# Mutating an antibody Fv against a halobacterial IS5 transposase

The starting design was an antibody Fv directed at an IS5-family transposase from Halobacteria, possibly a single domain of that protein.

Target: MASLRRLAWMCRNLAKQHVDDPDVPAAPDGADGYAQWTQIALILFRVELEKSLRETEDYLNEMPGVLAVFDLDEAPHYSSFCRWENEYRMRELRRLLRA

Starting design: VH: QVKLVQSGAEVKKPGASVKVSCKASGYNFLSSLLAWVRQAPGQGLEWIGEINVRRGKTNYAQKFQGRATMTADTSTSTVYMELSSLRSEDTAVYYCARVRKGSLSLDVWGQGTTVTVSS VL: DIQMTQSPSSLSASVGDRVTITCQASQDIIKQLNWYQQKPGKAPKLLIYYADTLQSGVPSRFSGSGSGTDYTFTISSLQPEDIATYYCQQVFDDYDTFGGGTKVEIK

Structure prediction before any mutation:
């Protein structure tokens, strides 16, 4: 993977195609409330990077343009990733990366 | 009213440094990136880099790595761009612009700061 | 870096003419491209983002299209106030790049 921004665009597009409400703001209340497309996009980003939850948080915070693709000011805390990945059917999400 | 106001014109000698300021008002300063773009006389636009003002994290075009330094002062809603080891080809108008999340488009621009590098 | 080749470098047209400007990217940028207008002595102004979406307040005579590597900016009916230089910008890669610009003049 040569570019993190390129990967972020792909993950955002795949996530928005996957959800019913792709136009919901990424962080509607600006706290822990993240749109479903944003959660999925970030999960796909981590999966393709093959990084730990903490490493993914660090990558997002170090690359200003990457966060902006996800319509975010800050990376979610890694515990949010942990919670989301337990809530979603990861086998189905991994298939989006191969379609 | 969203506004970016830049510092005044600078005249510098080769080898010196210049620091240009960009003061933001009318929006949540911490919610957007700012970018710097320059334009030499009669030439096109050249992207220098961007800064996430919330975290102070920067991303510079390879041409400017090691010479450009961007910083933010959240108490004054001001971003600074310093360019060191100036050469005559650094003569340009320097613009700051707000980077819009999502599209990464430059939706609000400062008025520009003319930097002239001459012997 | 992704190179953006913008054509033509300049053009002259009459009021009411359809004007077309192109940008070609050195690789697929999946519509992550913006268009700007710059009048002499002024800062650039955003016109179009995502290749084809008009910025709020921009007249409908401006439009954009394209995909992959080939992108087009169109002024459907040129007006005197459209005298400016137009630039594309790719935002797909980690480092942004602009096209070389197209200066538009009225005959």

Binder residues are marked HC (heavy chain) or LC (light chain) and numbered sequentially along each chain; unmarked residues belong to the target. All structures and outcomes are model predictions, untested by experiment.

The LC sat against the helix carrying R5, R6, W9 and R12. HC CDR-H2 covered N61 to G65 and the acidic loop residues D73 and E74, while CDR-H3 bridged the two regions. Each step mutated the running best and was compared with it.

## 1. HC R54E and LC D94E

HC R54 formed salt bridges with D73 and E74, and LC D94 hydrogen-bonded to S3 and the R5 backbone. The variant ranked far worse. It had no reliable binding pose. Reversing the charge beside an acidic loop probably caused repulsion, although the longer LC side chain may have contributed.

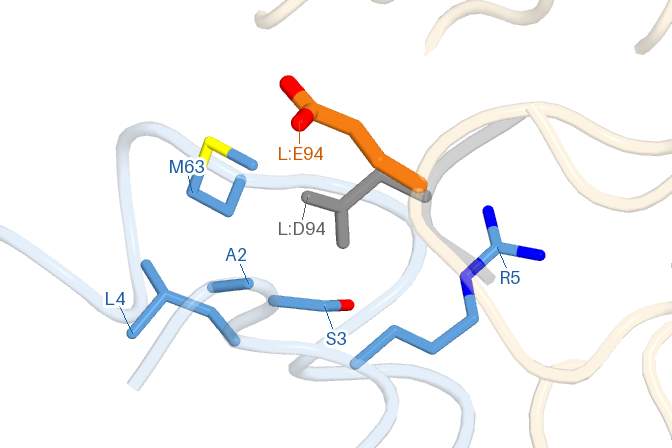
LC D94E near S3 and R5, overlaid on the earlier pose, with the old side chain gray, the new one orange and target residues blue. Throughout, dashed lines are the polar contacts of just the one model drawn; the text counts only contacts that most of the models share.

## 2. HC L30I/N52M

HC L30 grazed D73, and HC N52 rested against P64. The pair was predicted to strengthen binding and became the running best. HC M52 still met P64, while HC I30 made no lasting contact and HC L33 lost its packing there. Methionine may suit the nonpolar proline ring, but the contacts do not clearly explain the gain.

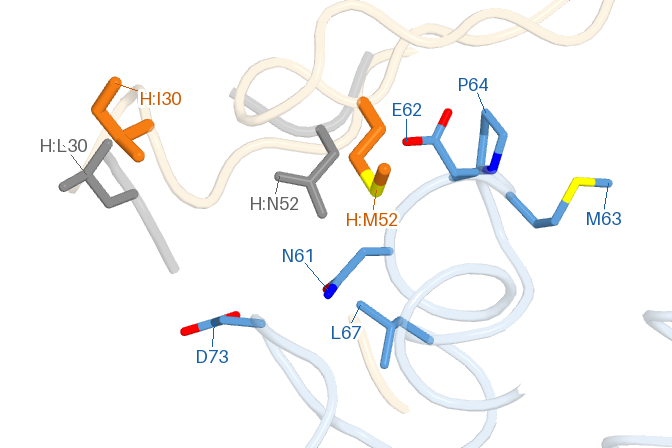
HC N52M/L30I with P64, L67 and D73.

## 3. HC R55Q/G102E

HC R55 lay against N61, and the HC G102 backbone hydrogen-bonded to R12 and the A68 backbone. Predicted binding was far weaker, and the mutations were dropped. The complex could not be placed reliably. Such a close backbone approach may leave no room for a side chain, though losing the arginine could also matter.

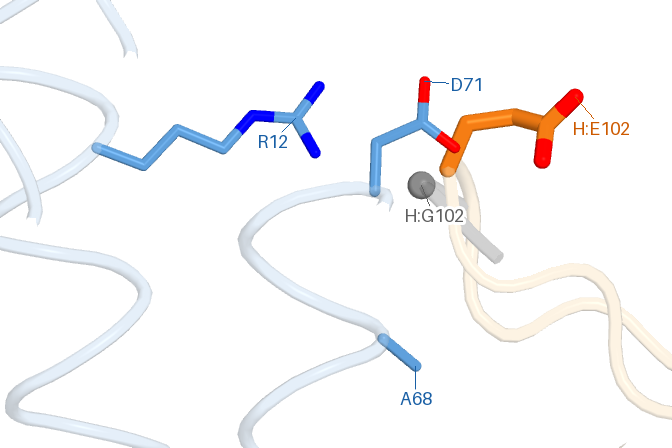
HC G102E near R12, A68 and D71, overlaid on the earlier pose.

## 4. HC K57A and LC Q32L

HC K57 touched P64 and formed a salt bridge with E62; LC Q32 lay against W9. This variant ranked better and was carried forward. HC A57 kept both neighbors without the charge pair, LC L32 stayed on W9, and HC M52 reached L67 and D73. LC I30 and LC Y50 lost their W9 packing. Leucine plausibly suited the indole ring, and exposed salt bridges often contribute little.

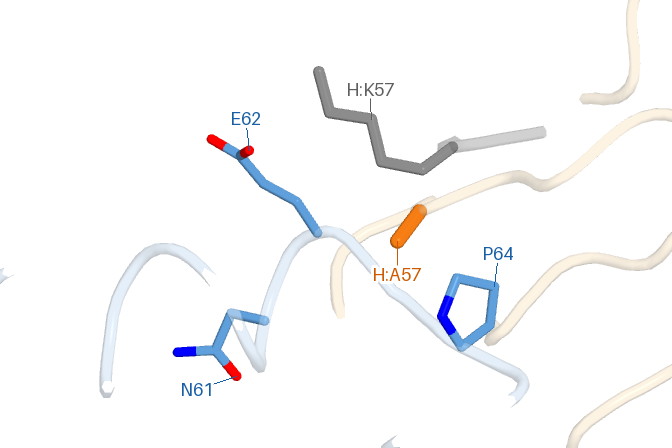
HC K57A with N61, E62 and P64.

## 5. HC S31D/M52F

HC S31 touched D73, and HC M52 spanned P64, L67 and D73. The variant was predicted to bind much more weakly and was discarded. HC D31 put a negative charge beside D73, and HC F52 did not reach that residue. The D73 salt bridge passed from HC R54 to HC K101. Repulsion, a rigid ring, or both probably disturbed the site.

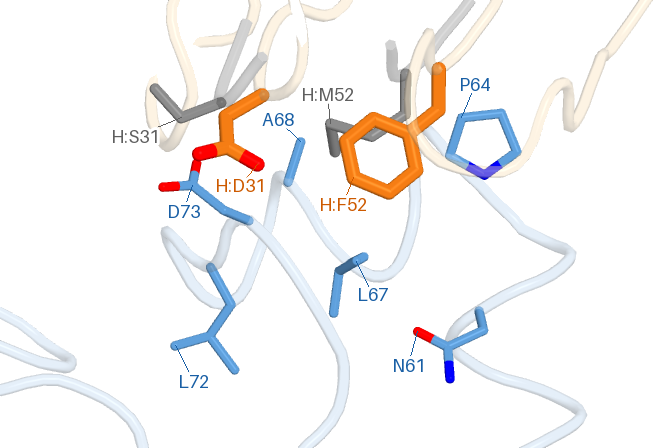
HC M52F/S31D with P64, L67 and D73.

## 6. HC L33R/R54G and LC Y50N/F92Y

HC L33 skimmed P64 and A68, and HC R54 engaged D73 and E74. LC Y50 hydrogen-bonded to R12, and LC F92 lay against R6 and W9. The combination ranked far worse. No dependable pose emerged. Removing polar partners for both D73 and R12 is a plausible, unisolated cause.

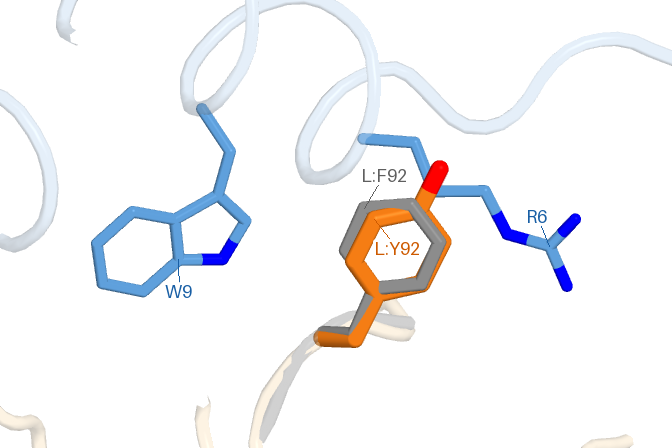
LC F92Y near R6 and W9, overlaid on the earlier pose.

## 7. HC R100V/S103E/L104I and LC Y95H

Only HC L104 made steady contacts, with R5, W9, A68 and V69. The set was predicted to bind more tightly and became the running best. HC I104 touched just W9 and A68, and the other new residues made no lasting contact. HC G102 regained an R12 hydrogen bond lost in step 4, LC I2 met R6, and HC E50 lost its R5 salt bridge. The benefit may have come indirectly, through loop shape.

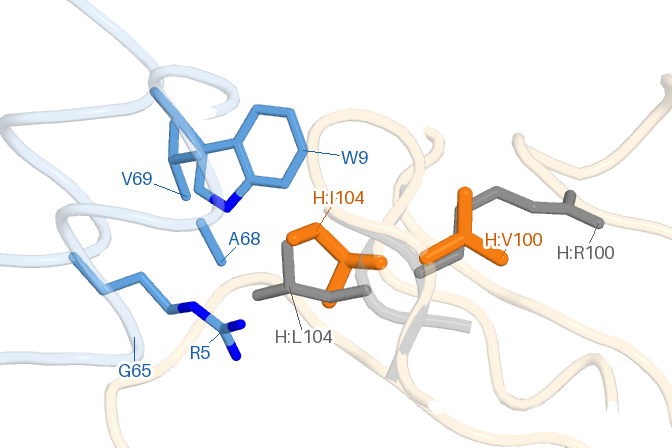
HC L104I/R100V with R5, W9, A68 and V69.

## 8. HC R54G and LC L32F/V91F/D93V

HC R54 paired with D73, LC L32 touched W9, and the LC V91 backbone hydrogen-bonded to W9. LC D93 bound R5 through its backbone and R6 through a salt bridge. These mutations were predicted to weaken binding greatly. The pose became uncertain, perhaps because charge pairs vanished at both ends of the interface while added rings crowded W9.

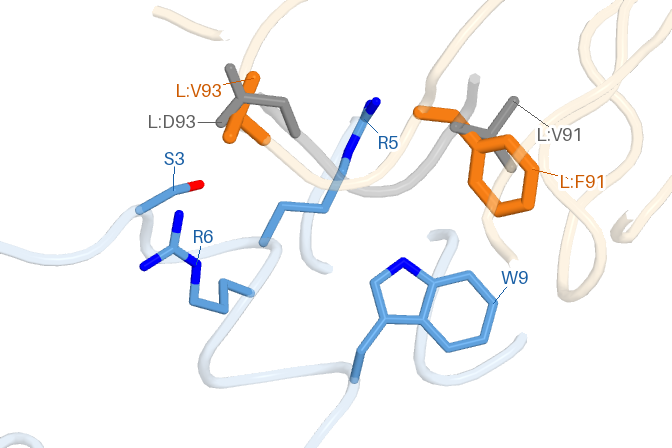
LC D93V/V91F with R5, R6 and W9.

## 9. HC K101L/I104L and LC L32Q/D94N

HC K101 lay along A68, L72 and D73, HC I104 touched W9 and A68, and LC L32 met W9. LC D94 hydrogen-bonded to S3 and R5. The variant ranked worse and was not kept. Yet the new residues preserved those contacts, with HC L104 regaining R5 and V69 and HC L101 adding D71. Reverting two previously accepted mutations may explain the decline better than the contacts do.

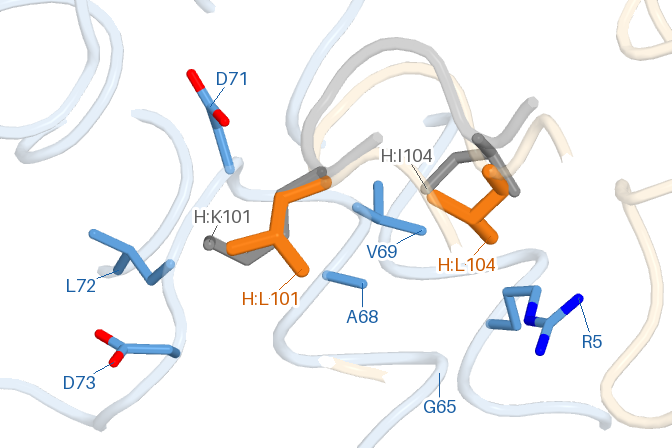
HC K101L/I104L with R5, A68, V69 and D73.

## 10. HC R55H/G102N

HC R55 touched N61 and now formed a salt bridge with E74, while the HC G102 backbone held R12 and A68. The pair ranked far below the running best. As in step 3, no credible pose was found. Crowding at the glycine and loss of positive charge were both plausible, since the positions again changed together.

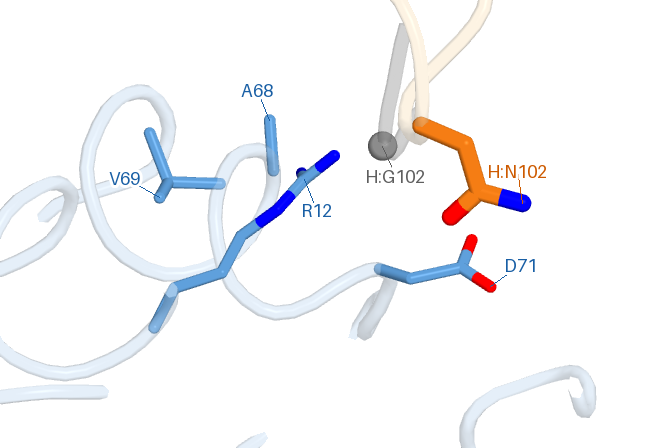
HC G102N near R12 and A68, overlaid on the earlier pose.

## 11. HC M52N/I104L and LC I30S/L32Q

HC M52 covered P64, L67 and D73. HC I104 and LC L32 flanked W9, which LC I30 only brushed. Binding was predicted to weaken, so the running best stood. HC N52 hydrogen-bonded to the D73 backbone but lost L67, and LC S30 made no steady contact. HC L104 and LC Q32 still met W9. Reduced nonpolar coverage was a possible cause.

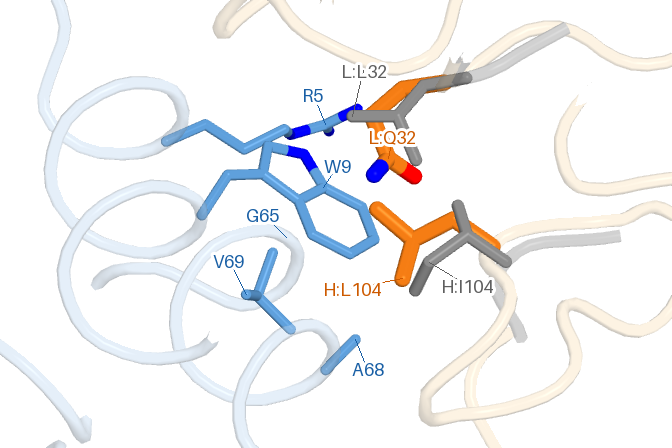
HC I104L and LC L32Q with R5, W9, A68 and V69.

## 12. HC I30T/M52K/A57K/I104L

HC I30 grazed D73, HC M52 and HC A57 shared P64, and HC I104 sat between W9 and A68. The variant ranked much worse. Its placement was unreliable. HC K57 and HC L104 had both occurred in well-defined complexes, so suspicion fell mainly on the charge of HC K52 beside nonpolar P64 and L67.

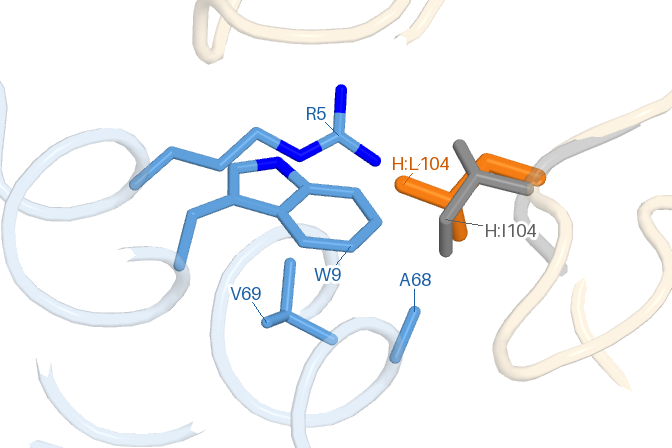
HC I104L near W9 and A68, overlaid on the earlier pose.

## 13. HC S31P/L33F/R54K and LC D93Y

HC S31 lightly touched D73, and HC L33 skimmed P64 and A68. HC R54 and LC D93 formed salt bridges with D73 and R6, respectively. The variant was predicted to bind more weakly and was set aside. HC K54 paired with D73 and E74, HC P31 met D73, and HC F33 packed broadly. However, LC Y93 lost the R6 salt bridge and HC K101 lost A68 and D73, which may have outweighed the added packing.

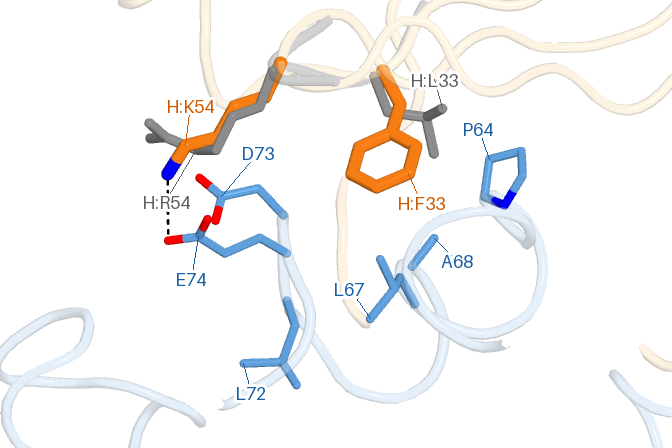
HC L33F/R54K with P64, A68, D73 and E74.

## 14. HC R54D/R55K/T58I and LC D94N

HC R54 and HC R55 paired with D73 and E74, HC T58 brushed E62 and P64, and LC D94 bound S3 and R5. The ranking was far worse. HC D54 and HC I58 made only marginal contact, and HC K55 kept N61 but not E74. LC N94 preserved the hydrogen bonds, so losing the salt bridges to the acidic loop was the likelier cause.

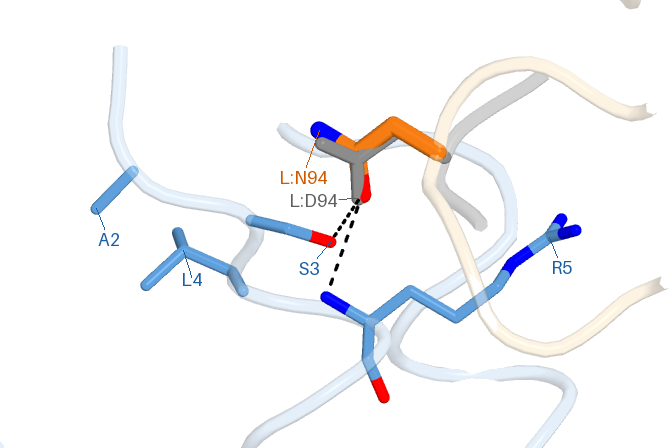
LC D94N with S3, L4 and R5.

## 15. HC R54H/N59L and LC L32R/D93Q

HC R54 paired with D73, HC N59 touched P64, LC L32 met W9, and LC D93 paired with R6. Much weaker binding was predicted. HC H54 scarcely reached the acidic loop, HC L59 left P64, and LC Q93 touched only S3. LC R32 stayed on W9 but brought positive charge near R12. Charge matching had probably deteriorated on both chains.

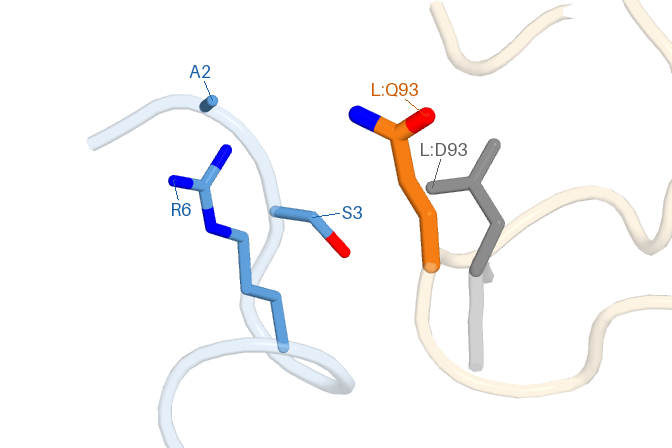
LC D93Q with S3 and R6.

## 16. HC K101L and LC V91I

HC K101 lay along A68, L72 and D73, and the LC V91 backbone hydrogen-bonded to W9. The variant ranked about the same, leaving the running best unchanged. HC L101 exchanged L72 for D71, and LC I91 kept the hydrogen bond while adding W9 packing. The lysine's charge appeared dispensable, unless the two mutations offset each other.

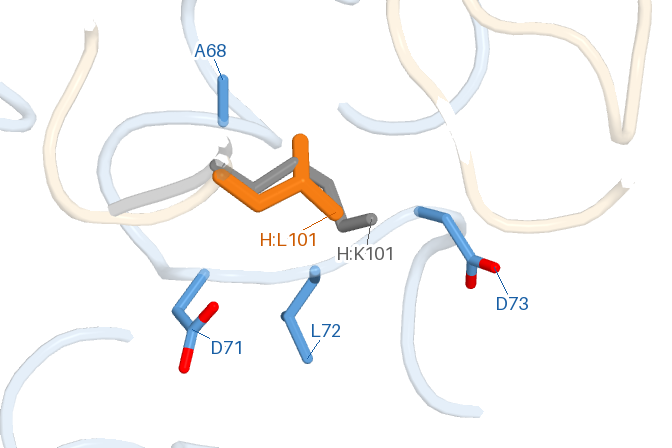
HC K101L with A68, D71, L72 and D73.

## The final design and what the target favors

The best design came from step 7 and carried HC L30I/N52M/K57A/R100V/S103E/L104I and LC Q32L/Y95H. It ranked far better than the start, with a confidently predicted interface.

Final design: VH: QVKLVQSGAEVKKPGASVKVSCKASGYNFISSLLAWVRQAPGQGLEWIGEIMVRRGATNYAQKFQGRATMTADTSTSTVYMELSSLRSEDTAVYYCARVVKGEISLDVWGQGTTVTVSS VL: DIQMTQSPSSLSASVGDRVTITCQASQDIIKLLNWYQQKPGKAPKLLIYYADTLQSGVPSRFSGSGSGTDYTFTISSLQPEDIATYYCQQVFDDHDTFGGGTKVEIK

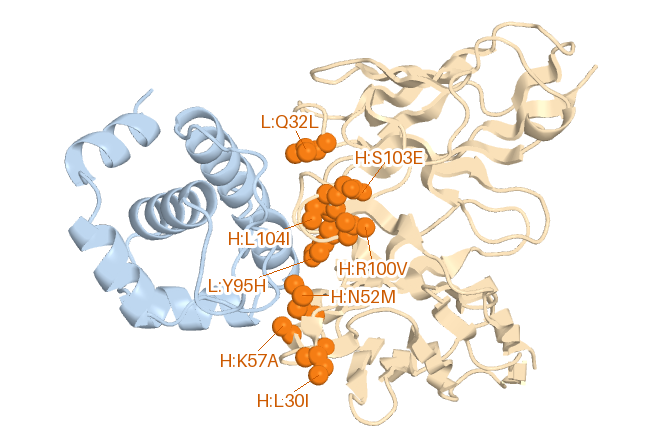
The final complex, with the target pale blue, the binder pale orange and side chains that differ from the start as orange spheres.

Because mutations always came in groups, individual preferences remain inferences. The predictions favor opposite charges at both ends of the site: HC R54 and HC R55 against D73 and E74, and LC D93 and LC D96 against R6 and R5. Polar LC Q27, LC Y50 and LC D94 add hydrogen bonds to R6, R12 and S3.

Between these ends, they favor nonpolar side chains: LC L32, LC F92 and HC I104 around W9, and flexible HC M52 over P64 and L67, with small HC A57 alongside. HC G102 appears best left without a side chain, so that its backbone can reach R12 and A68, whereas HC position 101 tolerated leucine as well as lysine.

The predictions argue against acidic residues near D73, positive charge near R12, a ring or charge at HC position 52, and removal of the charges at HC R54 or LC D93. Added contacts alone did not reliably improve predicted binding.